# Reading an antibody interface with a BON domain protein

We start with an antibody Fv that sits against helices and a neighbouring strand of its target, a BON domain-containing protein from Pirellulaceae. All three heavy-chain binding loops take part, along with the first and third light-chain loops. Every structure and binding verdict here comes from computation, not measurement.

Here is the target: MISSSMKDIRSRVVTALAASSNPRLRFIQVELDEEHENTVCLSGRVASFYQKQLAQELVRSIDSDVEVRNDLRVDDSTW

And here is the starting design: VH: QVQLVQSGAEVKKPGASVKVSCKAFGYTFTDSIIHWVRQAPGQGLEWVGWIIPHVGDTNYAQKFQGRVTMTRDTSISTAYMELSRLRSDDTAVYYCARDTPEPLAFDIWGQGTMVTVSS VL: DIQMTQSPSSVSASVGDRVTIACRASESVDNYLNWYQQRPGKAPQLLIYAASTLQSGVPSRFSGSGSGTDFTLTINSLQPEDFATYYCQQSLGSPFTFGGGTKLEIK

Predicted complex (target, then binder):
Amino acid sequence: MISSSMKDIRSRVVTALAASSNPRLRFIQVELDEEHENTVCLSGRVASFYQKQLAQELVRSIDSDVEVRNDLRVDDSTW
Amino acid sequence: QVQLVQSGAEVKKPGASVKVSCKAFGYTFTDSIIHWVRQAPGQGLEWVGWIIPHVGDTNYAQKFQGRVTMTRDTSISTAYMELSRLRSDDTAVYYCARDTPEPLAFDIWGQGTMVTVSS
Amino acid sequence: DIQMTQSPSSVSASVGDRVTIACRASESVDNYLNWYQQRPGKAPQLLIYAASTLQSGVPSRFSGSGSGTDFTLTINSLQPEDFATYYCQQSLGSPFTFGGGTKLEIK
């Protein structure tokens, strides 16, 4: 059962990703883990490892007690 | 062959609601964000909001908050925009548009849906 | 909210002329600036993205330049089919605001 506080955290993460100075982050999919309480799952594709880390740090800046499962895949480009 | 096809024109009375559909063809619907943009007759483009089809999350321009609802049905690759408590200054062509990580722009637009609100 | 200001609101020019359209953002949008062309009665079409990159199929007479807050769209050797309204748009983040438009009229 997903709590209302976790739904609020997820909504804040989605909003923050969409407002990021890295506009590609708005395409990151944010889900709550039904099997693990207090866990936010990030999925989709980003252009760099830097963007992958940035998304994770954004979640932690919203709530430092939330666990992050970072399933983002980095597109192989100029890395 | 990538396209967005919208529902037909609507004529409504003030106070009514309208629901416009936008069906995606030729690409993976859940890989994009769908934006809604309107244009009153003779006027410029005004952003209404977006929906993330994969998860259903939305973000609306402040002036529409409380009156607009965006939804989608991923099984038929269709986005919807519903605008309630219509007034005459809601008369406009309503467009849906696709936004993708490359090019970070609205690269595909629907043909537009004219919504006329008249007493 | 990032305000996008276009100038001029309209311009009248002859076939073969060079036309420039300006767009200014109220705060930096880096290069996340797009240009759209809208012909009468039609949906907008993406013309330029990332300030200066031409969308596939767009004639090379169109070019974009600028970064930060000041941008221009240039049409070299104006053609009759270029009669349209042009909009800039920031794609940095919500709300995804448009400029007021520039109507290009052919003399």

We number each chain sequentially. Target Arg26 forms a salt bridge with heavy-chain Asp99 and lies against light-chain Phe96. Next door, target Phe27 is surrounded by heavy-chain Ile33, Asp99, Pro101 and Leu104. The second heavy-chain loop reaches target Arg10, Val14, Ala18, Gln29 and Glu31, while the light chain helps cover target Pro23.

Each variant is built from, and compared with, the best design so far, which we call the working design.

## Isoleucine in place of heavy-chain Leu104 and light-chain Leu92

After both leucines become isoleucine, the binder is predicted to hold the target far more loosely than the working design does. Heavy-chain Leu104 rests on target Pro23 and Phe27, and light-chain Leu92 on target Ser21 and Pro23. The variant has no reliable placement. Isoleucine branches closer to the backbone, which may spoil the fit, but we cannot blame either swap alone.

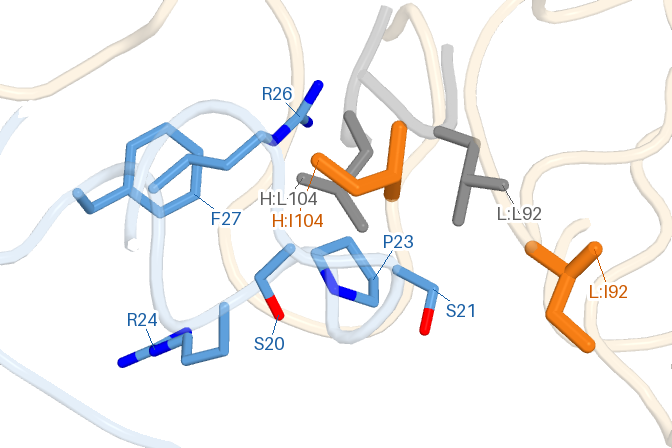
Isoleucine in place of heavy-chain Leu104 and light-chain Leu92, with old side chains gray, new ones orange, and target residues including Pro23 and Phe27 blue. The close-ups each come from a single predicted structure, whose polar contacts are dashed; the discussion ignores those that don't recur across predictions.

## Histidine in place of heavy-chain Thr30, leucine in place of Ile33

Given this histidine and leucine, the binder is expected to bind much worse. Heavy-chain Thr30 only grazes target Gln29, whereas heavy-chain Ile33 presses against target Arg26 and Phe27. That makes the isoleucine's loss the likelier cause, though the variant yields no trustworthy structure to check.

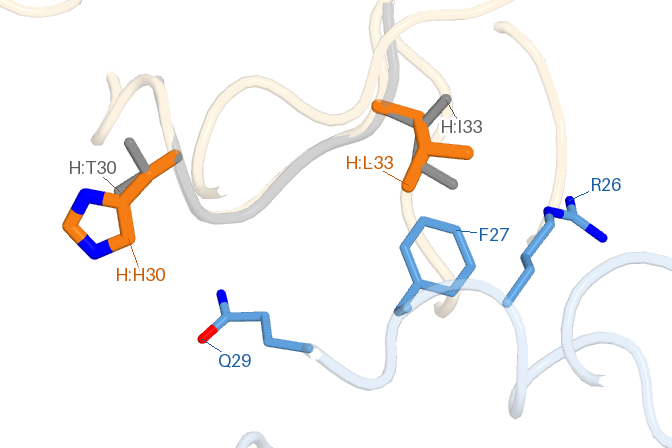
Histidine and leucine in place of heavy-chain Thr30 and Ile33, overlaid on the earlier pose beside target Arg26, Phe27 and Gln29.

## Tyrosine in place of heavy-chain Ile33, methionine in place of Trp50

Introduced together, tyrosine and methionine severely compromise the predicted affinity. We lose the isoleucine against target Arg26 and Phe27 and the tryptophan against target Ala18, and the binder's position becomes uncertain. Tyrosine may crowd its site, and flexible methionine may substitute poorly for a broad ring.

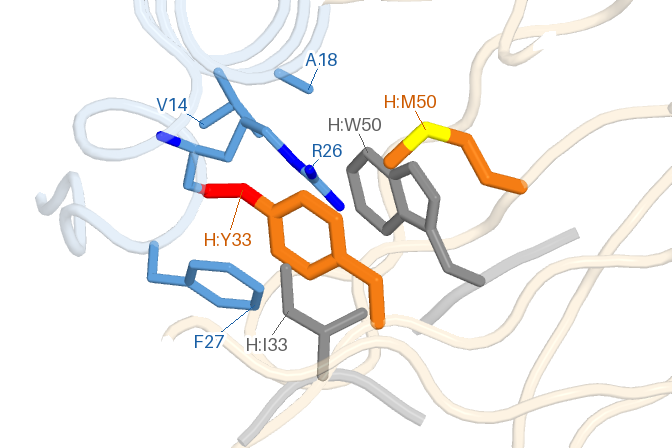
Tyrosine and methionine in place of heavy-chain Ile33 and Trp50, near target Ala18, Arg26 and Phe27.

## Asparagine in place of heavy-chain Leu104

With asparagine here, the modelled binder binds far less avidly. Leucine covers target Pro23 and Phe27, both nonpolar. A short, polar amide probably cannot replace that greasy contact, and no convincing complex emerges.

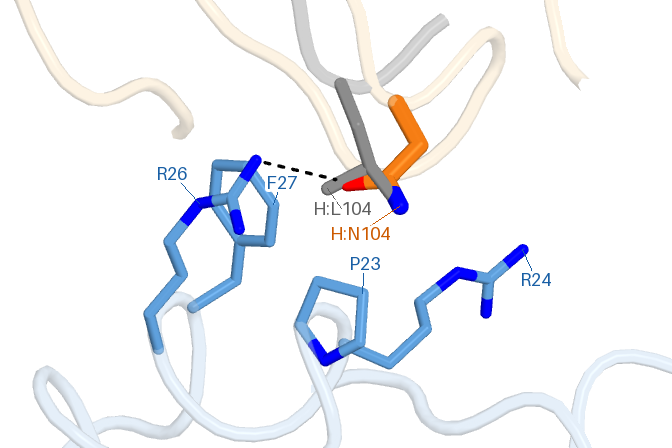
Asparagine in place of heavy-chain Leu104, near target Pro23 and Phe27.

## Valine in place of light-chain Tyr32, tryptophan in place of Gly93

Here is the binder carrying valine and tryptophan, which underperforms the working design in predicted binding. Light-chain Tyr32 leans on target Pro23, and light-chain Gly93 just brushes target Ala18. Valine may fall short, or tryptophan may lack room; without a dependable pose, we cannot tell.

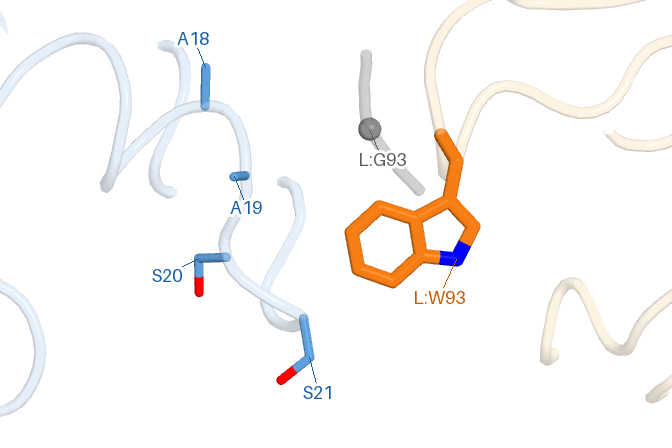
Tryptophan in place of light-chain Gly93, beside target Ala18 through Ser21.

## Alanine in place of heavy-chain Val55

After this swap to alanine, the binder is predicted to hold on far more tightly. Valine makes only glancing contact with target Arg10, Val30 and Glu31, and alanine merely skims Arg10. These contacts do not explain so large a gain, although a smaller side chain may let the loop settle more comfortably. This becomes our working design.

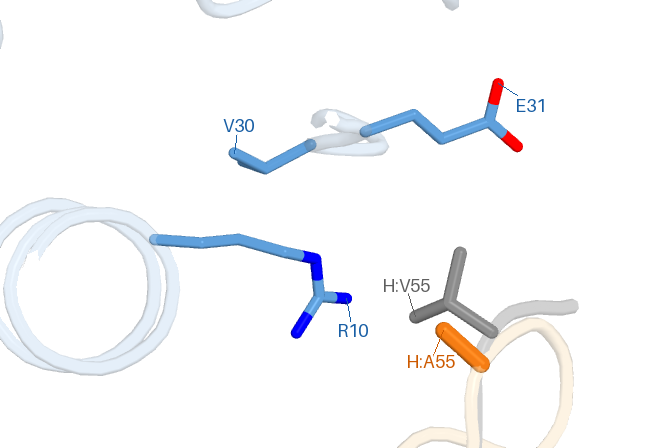
Alanine in place of heavy-chain Val55, near target Arg10, Val30 and Glu31.

## Leucine in place of heavy-chain Ile52, valine in place of Ala55

If we add leucine and restore valine, the binder is expected to bind worse. Heavy-chain Ile52 lightly touches target Val14 and Arg26; leucine instead lies against target Gln29. Valine now meets target Gln29 and Glu31, while heavy-chain His54 loses its hydrogen bond to that glutamate. Added packing need not help, and the result fits a preference for a small residue at heavy-chain position 55.

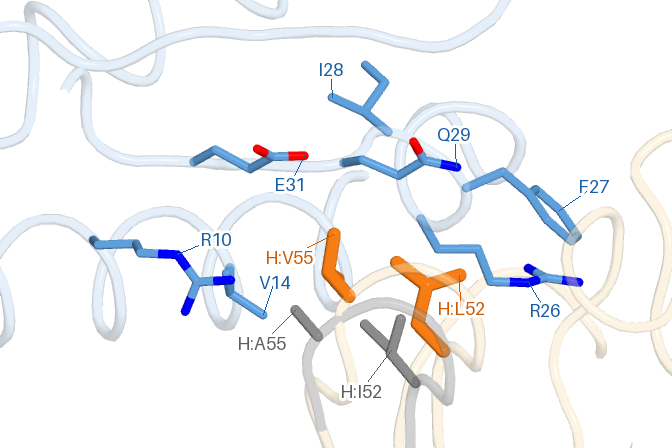
Leucine and valine in place of heavy-chain Ile52 and Ala55, near target Val14, Gln29 and Glu31.

## Glutamate in place of heavy-chain Asp99, threonine in place of Pro103

Together, glutamate and threonine give an improved computed affinity. The longer acid keeps the salt bridge to target Arg26 and the contact with target Phe27. Neither proline nor threonine touches the target steadily.

Elsewhere, heavy-chain Thr30 and Asp31 gain hydrogen bonds to target Gln29, and heavy-chain His54 switches its hydrogen bond from target Glu31 to the backbone of target Val30. Heavy-chain Asp57 loses its salt bridge to target Arg10, and light-chain Leu92 leaves target Ser21. The interface seems to resettle, though neither swap can take sole credit. We carry both forward.

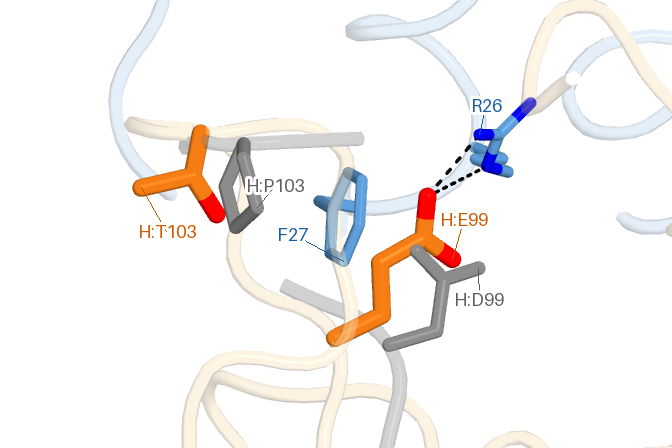
Glutamate and threonine in place of heavy-chain Asp99 and Pro103, with target Arg26 and Phe27.

## Glutamate in place of heavy-chain Asp31

With glutamate here, the binder is predicted to bind much as before. Aspartate's hydrogen bond to target Gln29 gives way to faint contact with target Phe27 and Gln29, suggesting that this bond contributes little. We keep aspartate.

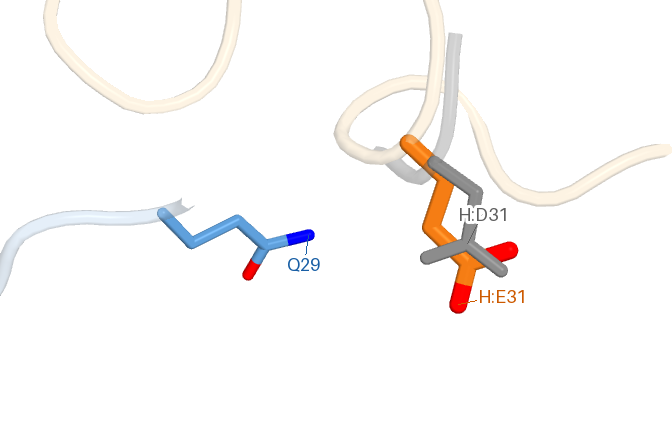
Glutamate in place of heavy-chain Asp31, beside target Gln29.

## Tyrosine in place of heavy-chain Leu104

Here is the binder carrying tyrosine, which roughly matches the working design in modelled binding. Like leucine, it covers target Pro23, Arg24 and Phe27, and it adds a hydrogen bond to Arg24. But heavy-chain Pro101 loses its backbone hydrogen bond to that arginine and its contact with target Trp79, while heavy-chain Glu102 loses a salt bridge to target Arg45. Gains and losses may cancel, and leucine stays.

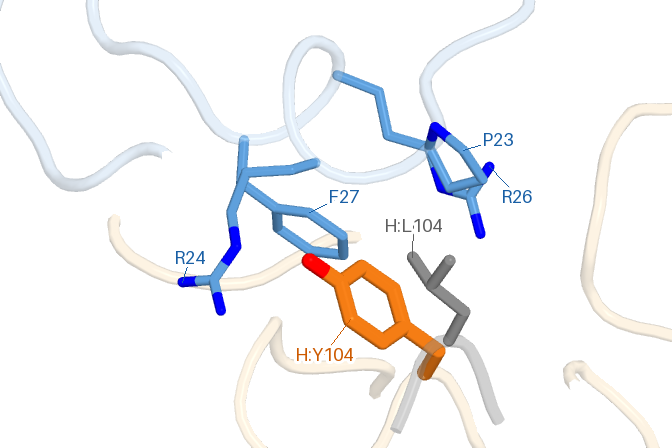
Tyrosine in place of heavy-chain Leu104, near target Pro23, Arg24 and Phe27.

## Tyrosine in place of heavy-chain His54, aspartate in place of Glu99

After these swaps, the binder's predicted hold is looser. Tyrosine keeps histidine's hydrogen bond to the target Val30 backbone and spreads across target Gln29 through Glu31. Aspartate still pairs with target Arg26. However, hydrogen bonds disappear between heavy-chain Asp31 and target Gln29 and between light-chain Leu92 and target Arg26, and heavy-chain Pro101 leaves target Trp79. The shorter acid, the larger ring or both could be responsible.

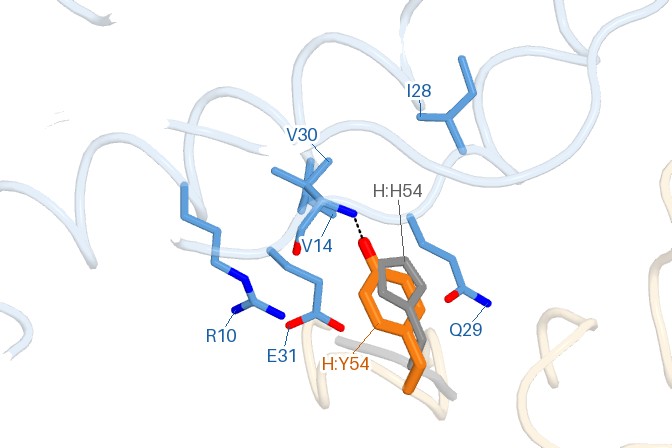
Tyrosine in place of heavy-chain His54, near target Gln29, Val30 and Glu31.

## Tyrosine in place of heavy-chain Asp57, methionine in place of Thr100

Given this tyrosine and methionine, the binder is expected to bind better. Aspartate rests on target Val14, whereas tyrosine extends over target Val14, Thr15 and Ala18, a largely nonpolar helix face that suits a ring. Methionine, like threonine, hardly reaches target Phe27, and heavy-chain Asp31 loses its hydrogen bond to target Gln29. The contacts point toward tyrosine, but no variant isolates it. Both swaps enter the working design.

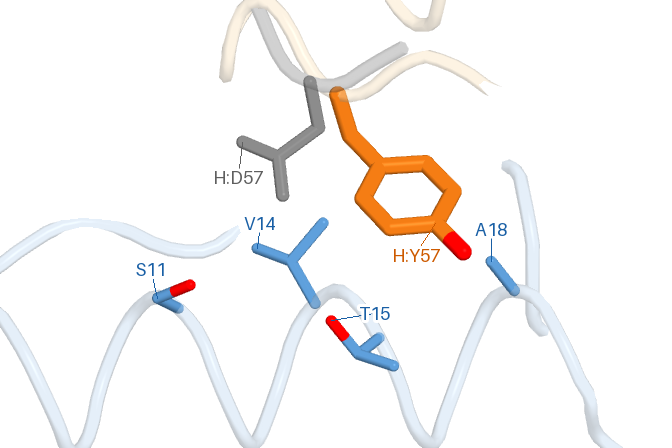
Tyrosine in place of heavy-chain Asp57, beside target Val14, Thr15 and Ala18.

## Aspartate in place of heavy-chain Leu104

Introduced here, aspartate leaves the computed affinity badly compromised. Leucine lies against target Pro23, Arg24 and Phe27, while the variant cannot be placed with confidence. Despite the nearby arginine, burying a charge against nonpolar rings is probably too costly.

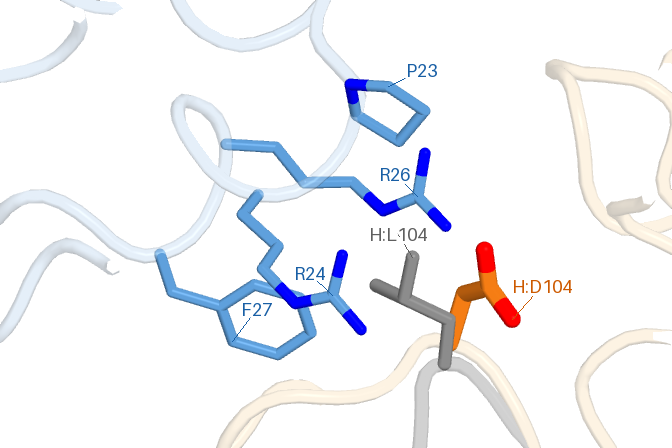
Aspartate in place of heavy-chain Leu104, overlaid on the earlier pose beside target Pro23, Arg24 and Phe27.

## Alanine in place of heavy-chain His54

With alanine here, the binder is predicted to bind less avidly. Histidine lies along target Gln29 and Val30, hydrogen-bonds to the Val30 backbone, and has a backbone hydrogen bond with target Arg10. Alanine retains only the Gln29 contact, so a methyl group appears insufficient to grip this strand.

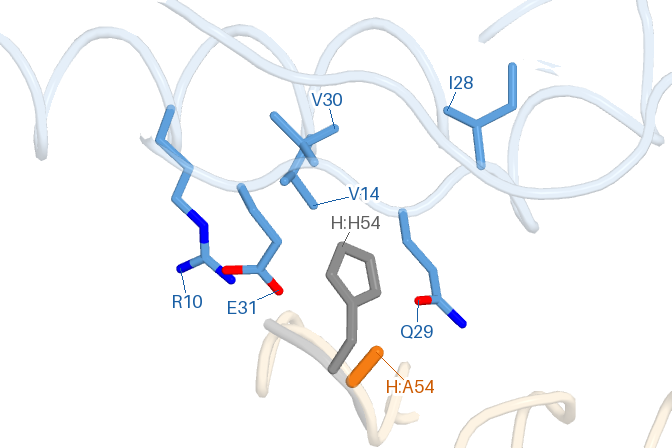
Alanine in place of heavy-chain His54, near target Arg10, Gln29 and Val30.

## Phenylalanine in place of heavy-chain Leu104

Here is the binder carrying phenylalanine, which falls far below the working design in predicted binding. The binder shifts: leucine's target partners, Pro23, Arg24 and Phe27, give way to target Tyr50, Gln53, Leu54 and Glu57. Heavy-chain Trp50, His54 and Ala55 lose interactions with target Arg26, Val30 and Val14, respectively. Since tyrosine is tolerated in an earlier working design, ring size alone is an unlikely explanation; its hydroxyl may matter.

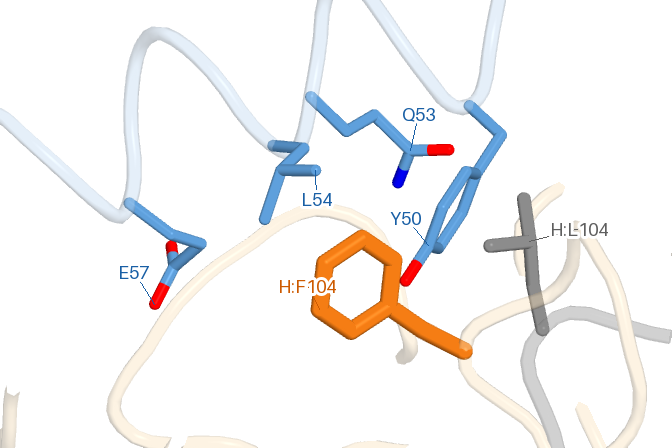
Phenylalanine in place of heavy-chain Leu104, with the old binder overlaid on the new pose near target Tyr50, Gln53, Leu54 and Glu57.

## What this target wants from a binder

Our best design carries heavy-chain Ala55, Tyr57, Glu99, Met100 and Thr103. Its interface is confidently modelled, and it is predicted to bind far better than the start.

Here is its sequence: VH: QVQLVQSGAEVKKPGASVKVSCKAFGYTFTDSIIHWVRQAPGQGLEWVGWIIPHAGYTNYAQKFQGRVTMTRDTSISTAYMELSRLRSDDTAVYYCAREMPETLAFDIWGQGTMVTVSS VL: DIQMTQSPSSVSASVGDRVTIACRASESVDNYLNWYQQRPGKAPQLLIYAASTLQSGVPSRFSGSGSGTDFTLTINSLQPEDFATYYCQQSLGSPFTFGGGTKLEIK

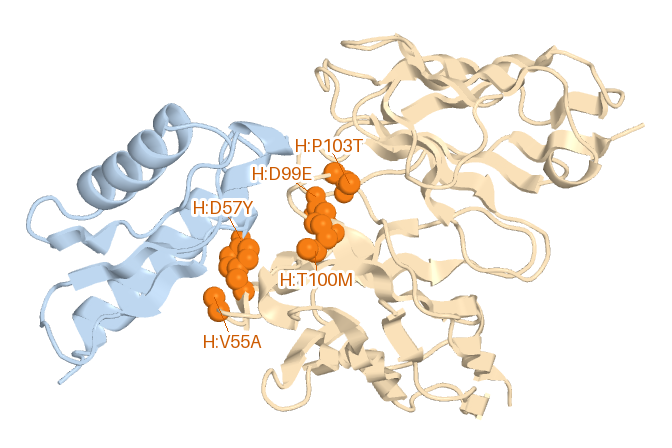
The whole final complex, with the target pale blue, the binder pale orange, and side chains that differ from the start as orange spheres.

The predictions favor a binder that closely surrounds target Pro23, Arg26 and Phe27. On the heavy chain, that means an acid at position 99 for the arginine, preferably glutamate accompanied by Thr103, and leucine at 104, with tyrosine an alternative. They also favor keeping the packing side chains of heavy-chain Ile33 and Trp50 and light-chain Tyr32 and Leu92, though that evidence comes from paired swaps.

Along the neighbouring strand and helix, they favor heavy-chain His54 for hydrogen bonding, a small Ala55, and an aromatic Tyr57, tested only alongside Met100. They argue against valine at heavy-chain position 55, alanine at 54, and asparagine, aspartate or phenylalanine at 104, where being hydrophobic is not enough.